A binder for this site on a bacterial DUF2769 domain-containing protein has to reconcile two kinds of chemistry. The helices and loops here present methionines, prolines and a valine, which gain from being covered, close to glutamines, lysines and an aspartate, which give up their water only at a cost.

The target sequence is: MPRVEYNQDNAQKCQCGVCPVQTQSECVKNLMMKMKQMKAQMEQTPENKMPEPKDMPGLYCAIGKAYCQDLDPTKGCVCPTCDVWKENNLKSKYYCQKGNAEVIG

The binder is a nanobody, which starts as: QVQLVESGGGLVQPGGSLRLSCVASGFPSEYDLRARYGWFRQAPGKEREGLSRIGGGFFGFTSYSDSVKGRFTISRDNAKNTVYLQMNSLKPEDTAVYYCARRDSSSGSSYEYDYWGQGTQVTVSS

The predicted pose of the binder on its target:
Amino acid sequence: MPRVEYNQDNAQKCQCGVCPVQTQSECVKNLMMKMKQMKAQMEQTPENKMPEPKDMPGLYCAIGKAYCQDLDPTKGCVCPTCDVWKENNLKSKYYCQKGNAEVIG
Amino acid sequence: QVQLVESGGGLVQPGGSLRLSCVASGFPSEYDLRARYGWFRQAPGKEREGLSRIGGGFFGFTSYSDSVKGRFTISRDNAKNTVYLQMNSLKPEDTAVYYCARRDSSSGSSYEYDYWGQGTQVTVSS
Repeated sequence: MPRVEYNQDNAQKCQCGVCPVQTQSECVKNLMMKMKQMKAQMEQTPENKMPEPKDMPGLYCAIGKAYCQDLDPTKGCVCPTCDVWKENNLKSKYYCQKGNAEVIG
Repeated sequence: QVQLVESGGGLVQPGGSLRLSCVASGFPSEYDLRARYGWFRQAPGKEREGLSRIGGGFFGFTSYSDSVKGRFTISRDNAKNTVYLQMNSLKPEDTAVYYCARRDSSSGSSYEYDYWGQGTQVTVSS
């Protein structure tokens, strides 16, 4: 089992969507638009499908470094306020820049 | 003054549909978009059961318990601070009091959700 599972339950808890490190990235804004289109296409089903990791602007603690190159690591990381972080007893920050929880804890 | 108020419950025949609403009021507006919500139910003599969850921010990811996948749909209208549960193909086993719950991202508690509504009764019966 991975340290942090890449699944819908963790995705709905994830705080990366409001994290200042990525919220001004144009690359992330484009991914968010893609996710909104995907969600709209699946609205008749009760279950969202998870995007491919390269298309996910979140759960970096599960998937590793962000694919988007225009994040701003000088902004404050919000991982310690995230329920995924707390529930999995994570200790690090900036997974989007440094790697997943298997690599950095 | 913060509160969650469920509505839309009632009596329905098997196979029928209901749409529950949960209106959130009195919360600091800065937390509203980031708050996540869940729908739960509790039948007499049973433990409370989680049914569906919806995330905050612009992600809006949802998850469902196996007992309601394919029949129930959670959604939210951020402009109205309202969360919905569309319930289709209802069965007598769905009879319960349904509760809405909310968790703000700033919460330090170990509880999954910090705020709960008073519930709305759903009865599925001939």

All structures here are computed rather than measured, so every effect on binding is a prediction. Each mutant is compared with the parent sequence, the best design up to that point, and every swap is in the binder.

The first mutant puts tyrosine in place of Phe58 and aspartate in place of Gly60, both in the binding loop CDR2. In a word, the prediction is better. The ring at 58 moves from target Met32 to target Val18, while position 60 gives up a backbone hydrogen bond to target Lys39. The binder's Phe59 extends its packing to target Cys14 and Met56, and its Arg34 gains a backbone hydrogen bond to target Gln15. Neither swap can be credited alone, and both are carried forward.

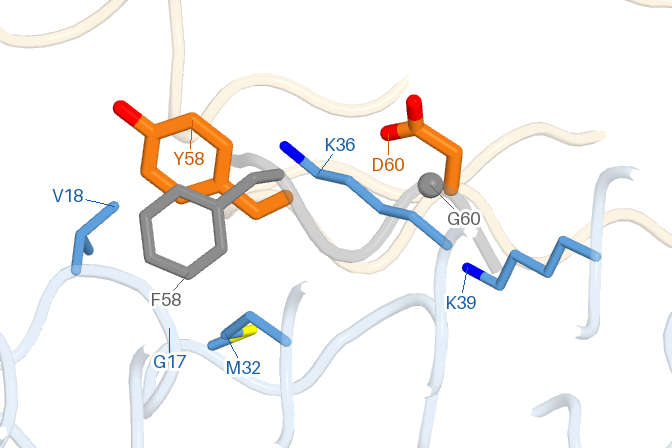
Tyrosine in place of Phe58 and aspartate in place of Gly60, with old side chains gray, new ones orange, and target residues including Val18, Met32 and Lys39 blue. Dashes in these pictures mark polar contacts in a single prediction; some don't hold up in repeat predictions, and the text doesn't count them.

With glycine in place of Ser106 in CDR3, the nanobody is expected to be a superior binder. Serine only grazes the target, whereas glycine forms a backbone-to-backbone hydrogen bond with target Thr81, perhaps because it can adopt a shape that serine resists. Binder Gly56 and Ser63 gain hydrogen bonds to target Gln12, although CDR3 loses backbone bonds to target Lys86. The glycine joins the parent sequence.

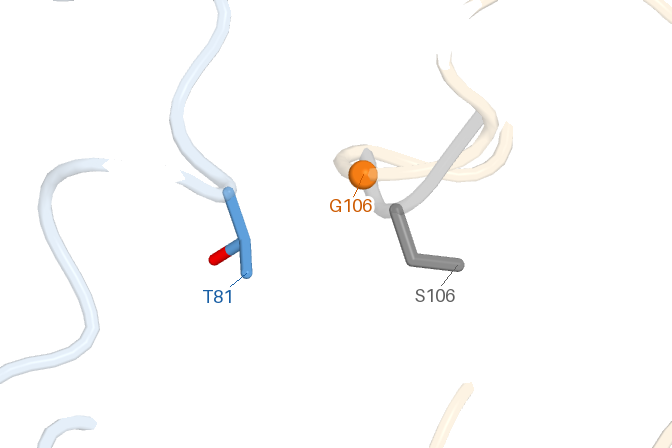
Glycine in place of Ser106, with target Thr81.

The mutant with tryptophan in place of Arg36, in CDR1, seems in the model to bind far less strongly than the parent sequence. Arginine lies against target Lys13 and forms a salt bridge with target Asp83. With tryptophan, no reliable bound arrangement emerges. Lost charge and added bulk are plausible causes, and Arg36 stays.

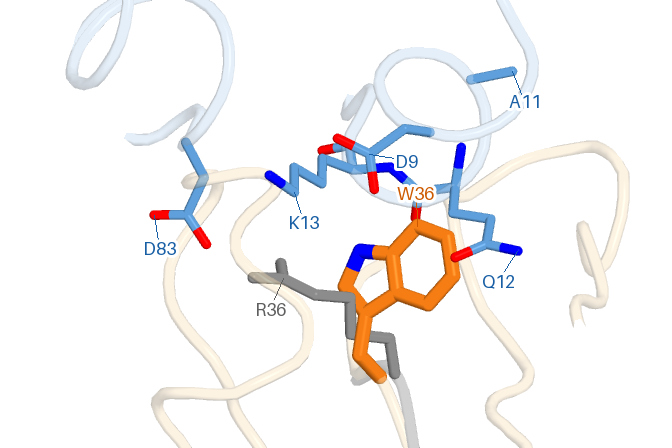
Tryptophan in place of Arg36, overlaid on the parent's pose, with target Gln12, Lys13 and Asp83.

Asparagine in place of both Asp60 and Thr62 appears to hurt predicted binding badly. Position 60 regains its backbone hydrogen bond to target Lys39, and the backbone at 62 trades target Gln8 for Asn48. Meanwhile, binder Arg34 and Gly56 lose backbone bonds to target Gln15 and Gln12, and binder Tyr58 leaves target Val18. These wider losses may explain the decline, and the pair is dropped.

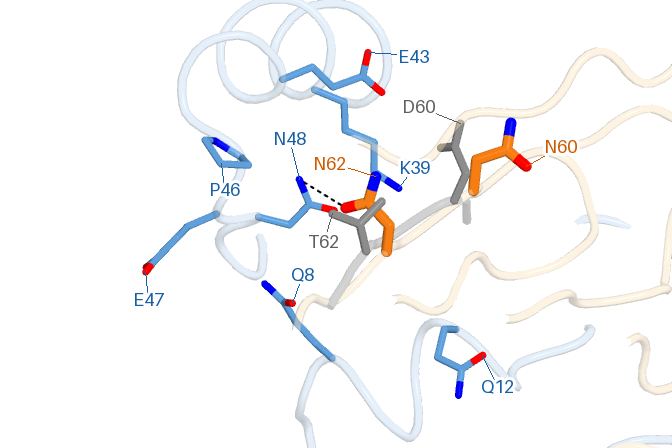
Asparagine in place of Asp60 and Thr62, with target Gln8, Lys39 and Asn48.

For glutamine in place of Phe61 in CDR2, the computed verdict is far worse. The phenyl ring rests among target Gln8, Ala11, Met35, Met50 and Pro51, with the residue's backbone bonded to target Gln12. Glutamine packs only against target Ala11 and Gln12. A polar amide is probably a poor match for the methionines and proline, and Phe61 is kept.

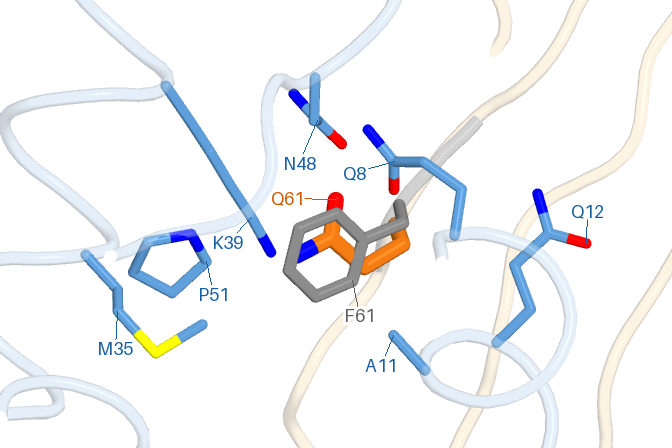
Glutamine in place of Phe61, with target Ala11, Gln12, Met35 and Pro51.

With isoleucine in place of Phe59, the model gives an inferior binder. Phenylalanine spans target Cys14, Cys16, Gly17, Met32, Met35, Met56, Pro57 and Gly58, of which isoleucine retains just Met32, Met35 and Pro57. Being nonpolar is apparently not enough, as a branched chain covers less of this patch than a flat ring. The swap is set aside.

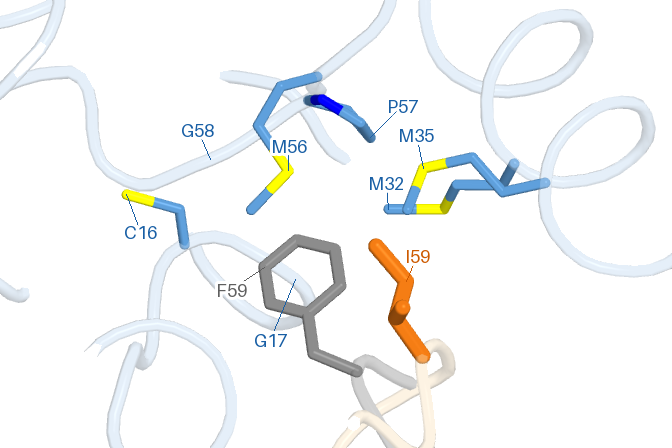
Isoleucine in place of Phe59, with target Gly17, Met32, Met35 and Pro57.

The mutant with tyrosine in place of Phe59 is predicted to bind about as strongly as the parent sequence. The ring keeps much of its packing, loses target Cys16, Met35 and Gly58, and adds hydrogen bonds from its hydroxyl to the backbone of target Gly17 and Pro57. Gains and losses may cancel, and phenylalanine remains.

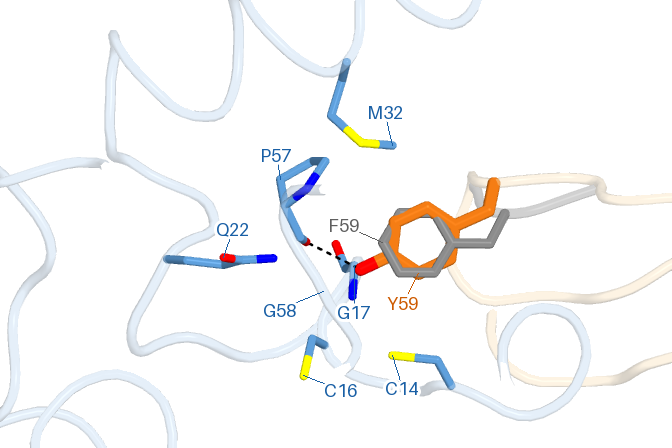
Tyrosine in place of Phe59, with target Cys14, Gly17, Met32 and Pro57.

Lysine in place of Phe59 looks very damaging to modelled binding. The ring's broad contact has no clear replacement, since the mutant cannot be placed on the target with confidence. Burying a charge among methionines would be costly, which is a likely reason. The parent sequence stands.

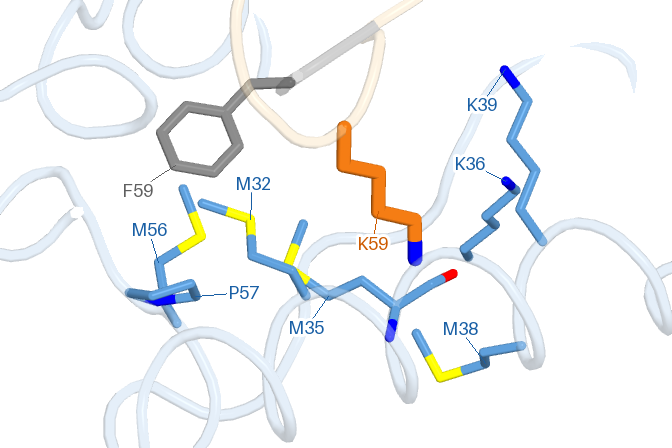
Lysine in place of Phe59, overlaid on the parent's pose, with target Met32, Met35 and Met56.

Proline in place of Phe61 is, in short, predicted to be far worse. No dependable complex results, so the cause must be inferred. Proline removes the ring that meets target Met35 and Met50, and it constrains a backbone that otherwise bonds to target Gln12. It is not retained.

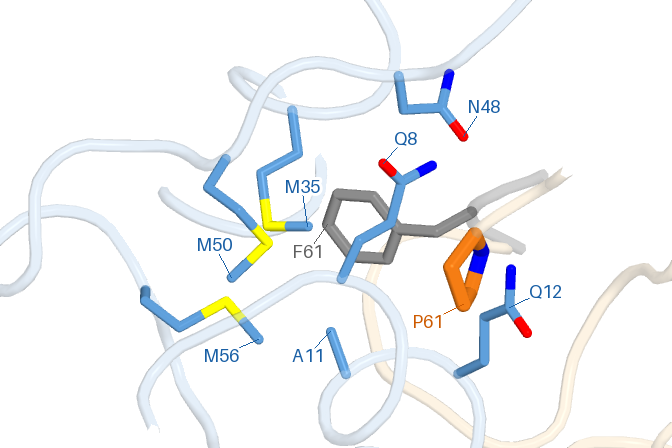
Proline in place of Phe61, overlaid on the parent's pose, with target Gln12, Met35 and Met50.

With tyrosine in place of Arg36, weaker binding is expected. Tyrosine still lies against target Lys13, but offers target Asp83 a neutral hydrogen bond where arginine makes a salt bridge. Binder Arg53 gains a salt bridge to target Asp9 and contact with target Gln12, without making up the difference. The charge at 36 appears to matter, and arginine stays.

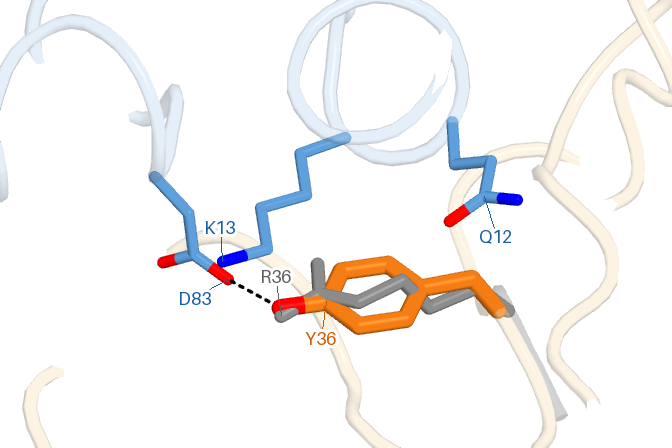
Tyrosine in place of Arg36, with target Gln12, Lys13 and Asp83.

The mutant with alanine in place of Gly57 and tyrosine in place of Arg103 seems, by computation, to bind far less strongly. In the parent sequence, Gly57 skirts target Gly17 and Val18, while Arg103 in CDR3 pairs with target Asp83 despite the like charge of target Lys86 nearby. The mutant has no convincing placement. Crowding at 57, the missing charge at 103 or both could be responsible, and neither swap is kept.

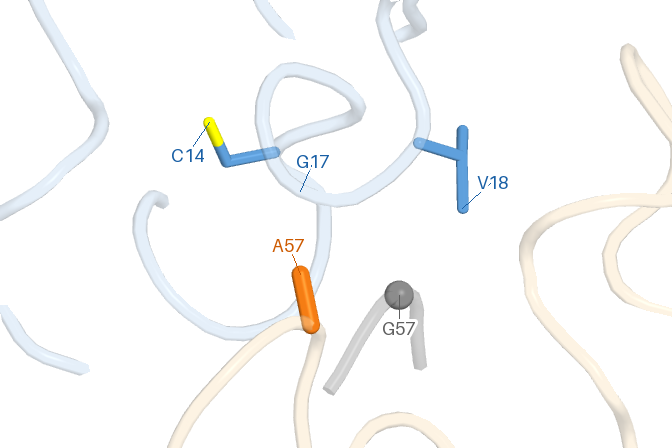
Alanine in place of Gly57, with target Cys14, Gly17 and Val18.

Aspartate in place of Gly55 in CDR2 appears to harm predicted binding severely. The glycine only brushes target Gln12 and the mutant's position is uncertain, so contacts do not explain the loss. There may be no room for a charged side chain here. Gly55 remains.

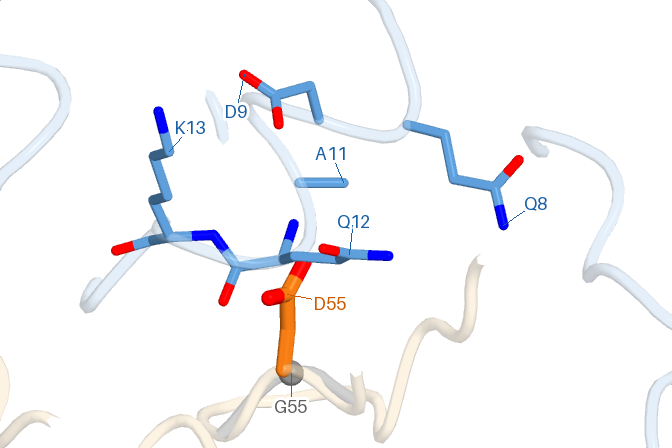
Aspartate in place of Gly55, overlaid on the parent's pose, with target Asp9, Gln12 and Lys13.

For valine in place of Phe61, the prediction comes down to far worse. The model settles on no trustworthy complex. Although nonpolar, valine is probably too short to reach across target Ala11, Met35, Met50 and Pro51 as the ring does, and it is discarded.

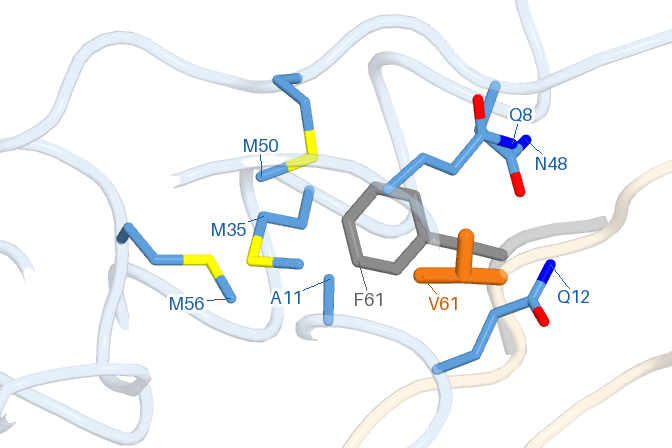
Valine in place of Phe61, overlaid on the parent's pose, with target Ala11, Met35 and Met50.

With lysine in place of Arg34 and aspartate in place of Arg36, the nanobody is predicted to be a much inferior binder. Arg34 normally packs against target Gln15 and Val18 and hydrogen-bonds to target Thr81, but the mutant's contacts cannot be assigned reliably. An acid at 36 would likely repel target Asp83, though its share of the loss cannot be separated from the lysine's. Both arginines stay.

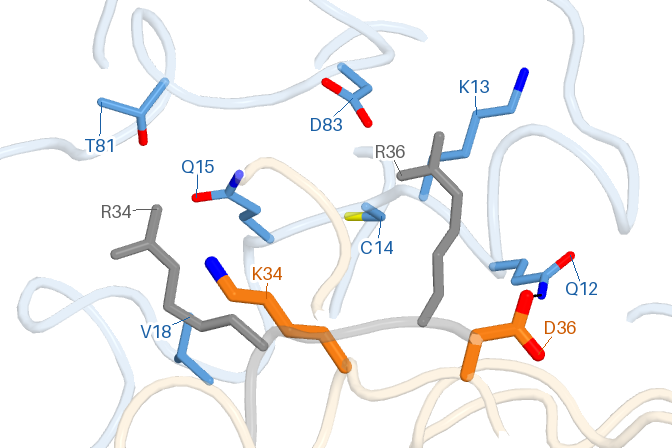
Lysine in place of Arg34 and aspartate in place of Arg36, with target Lys13, Gln15, Thr81 and Asp83.

The mutant with serine in place of Gly57 and alanine in place of Phe61 is computed to bind far less strongly, with no well-defined position on the target. Removing the ring from target Met35 and Met50 fits the other losses at 61, but a new side chain beside target Gly17 and Val18 may contribute. Both swaps are left behind.

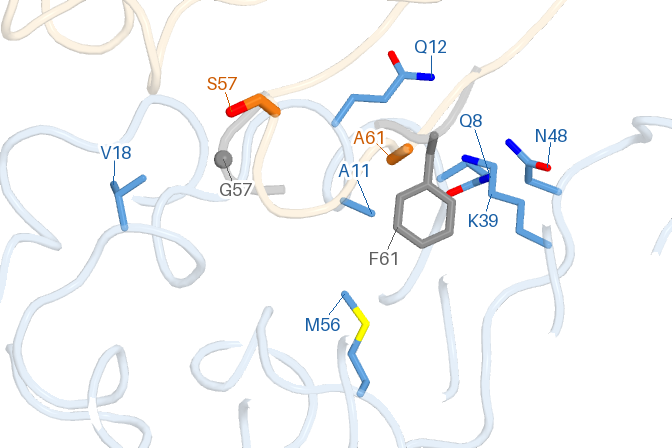
Serine in place of Gly57 and alanine in place of Phe61, with target Ala11, Gln12 and Val18.

Histidine in place of Gly106 seems to hurt modelled binding. The backbone bond to target Thr81 fades to a glancing contact, and binder Gly56 loses its bond to target Gln12. Serine also lacks the Thr81 bond, which suggests that this position works best without a side chain. Glycine is retained.

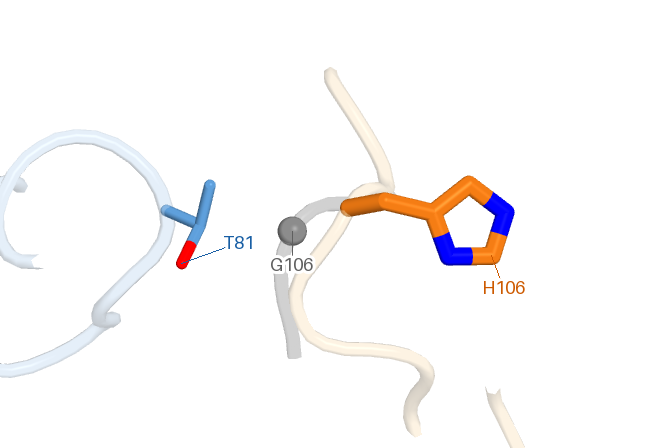
Histidine in place of Gly106, with target Thr81.

Taken together, serine in place of Arg53 and tyrosine in place of Ser110 are predicted to be far worse. The original residues make only faint contact, with target Gln12 and Lys86 respectively, and the mutant yields no credible bound structure. The contacts leave this result unexplained, and the parent sequence is unchanged.

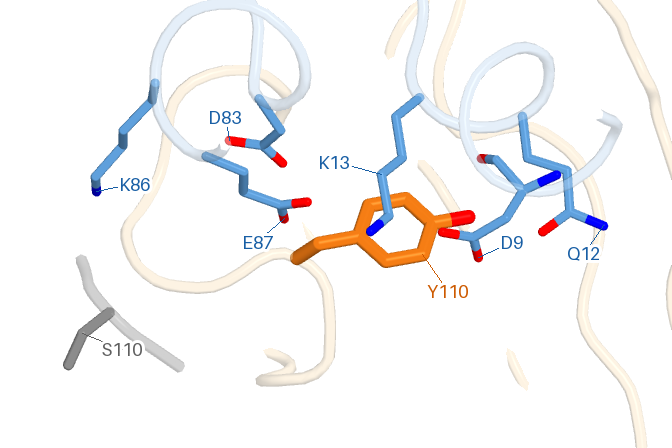
Tyrosine in place of Ser110, overlaid on the parent's pose, with target Asp83, Lys86 and Glu87.

With asparagine in place of Asp32 in CDR1, the model gives a superior binder. Neither residue touches the target steadily, so direct contact does not account for the gain. Removing a negative charge might alter the loop that carries binder Arg34 and Arg36, but that is conjecture. Asn32 enters the parent sequence.

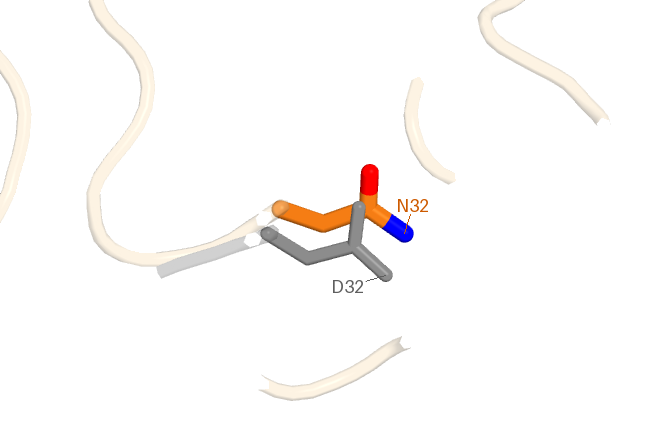
Asparagine in place of Asp32, with no target residue near enough to draw.

On this updated parent sequence, tyrosine in place of Arg36 is again predicted to bind less strongly. Packing against target Lys13 survives, but the salt bridge to target Asp83 becomes a hydrogen bond, and binder Phe59 loses touch with target Cys16. The repeat supports a preference for positive charge here, and arginine stays.

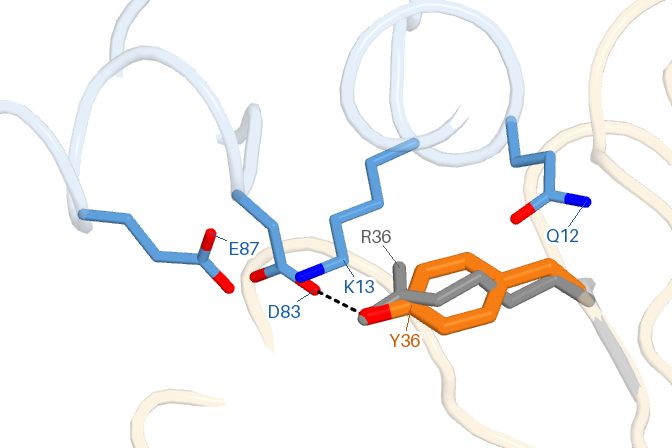
Tyrosine in place of Arg36, with target Gln12, Lys13, Asp83 and Glu87.

The best design overall carries Asn32, Tyr58, Asp60 and Gly106. It is predicted to bind far better than the starting nanobody, with moderate confidence in the modelled interface.

Its sequence is: QVQLVESGGGLVQPGGSLRLSCVASGFPSEYNLRARYGWFRQAPGKEREGLSRIGGGYFDFTSYSDSVKGRFTISRDNAKNTVYLQMNSLKPEDTAVYYCARRDSGSGSSYEYDYWGQGTQVTVSS

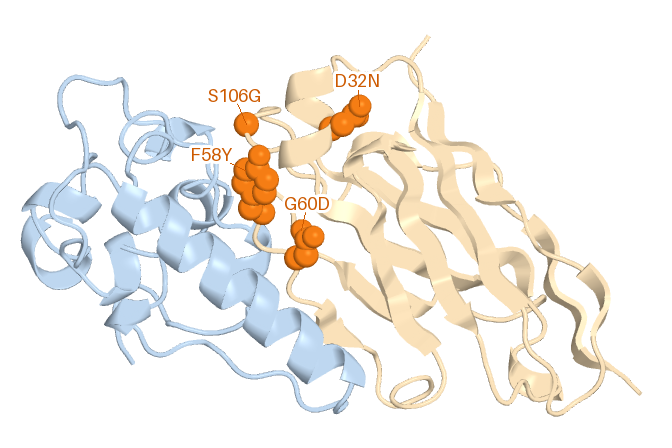
The whole final complex, with the target pale blue, the binder pale orange and the side chains that differ from the start as orange spheres.

The predictions favor a binder that covers the target's methionine-rich surface with aromatic rings at 59 and 61. Position 59 accepts phenylalanine or tyrosine, does worse with isoleucine and far worse with lysine. Position 61 favors phenylalanine over every smaller or polar replacement tried. On the polar side, binder Arg36 is preferred as a partner for target Asp83, and aromatic swaps there are best avoided. Binder Arg103 shares that aspartate, and binder Arg34 engages target Gln15, Val18 and Thr81. Both look worth keeping, although neither is tested alone.

The models also favor glycine at binder position 106, where the backbone meets target Thr81, and glycine over aspartate at 55. The case for binder Gly57 rests only on paired swaps, as does the benefit of Tyr58 with Asp60, while Asn32 helps without a steady contact. The main things to avoid are shrinking the rings at 59 and 61, putting charge into the nonpolar patch, removing the positive charge opposite target Asp83, and adding side chains at these loop glycines.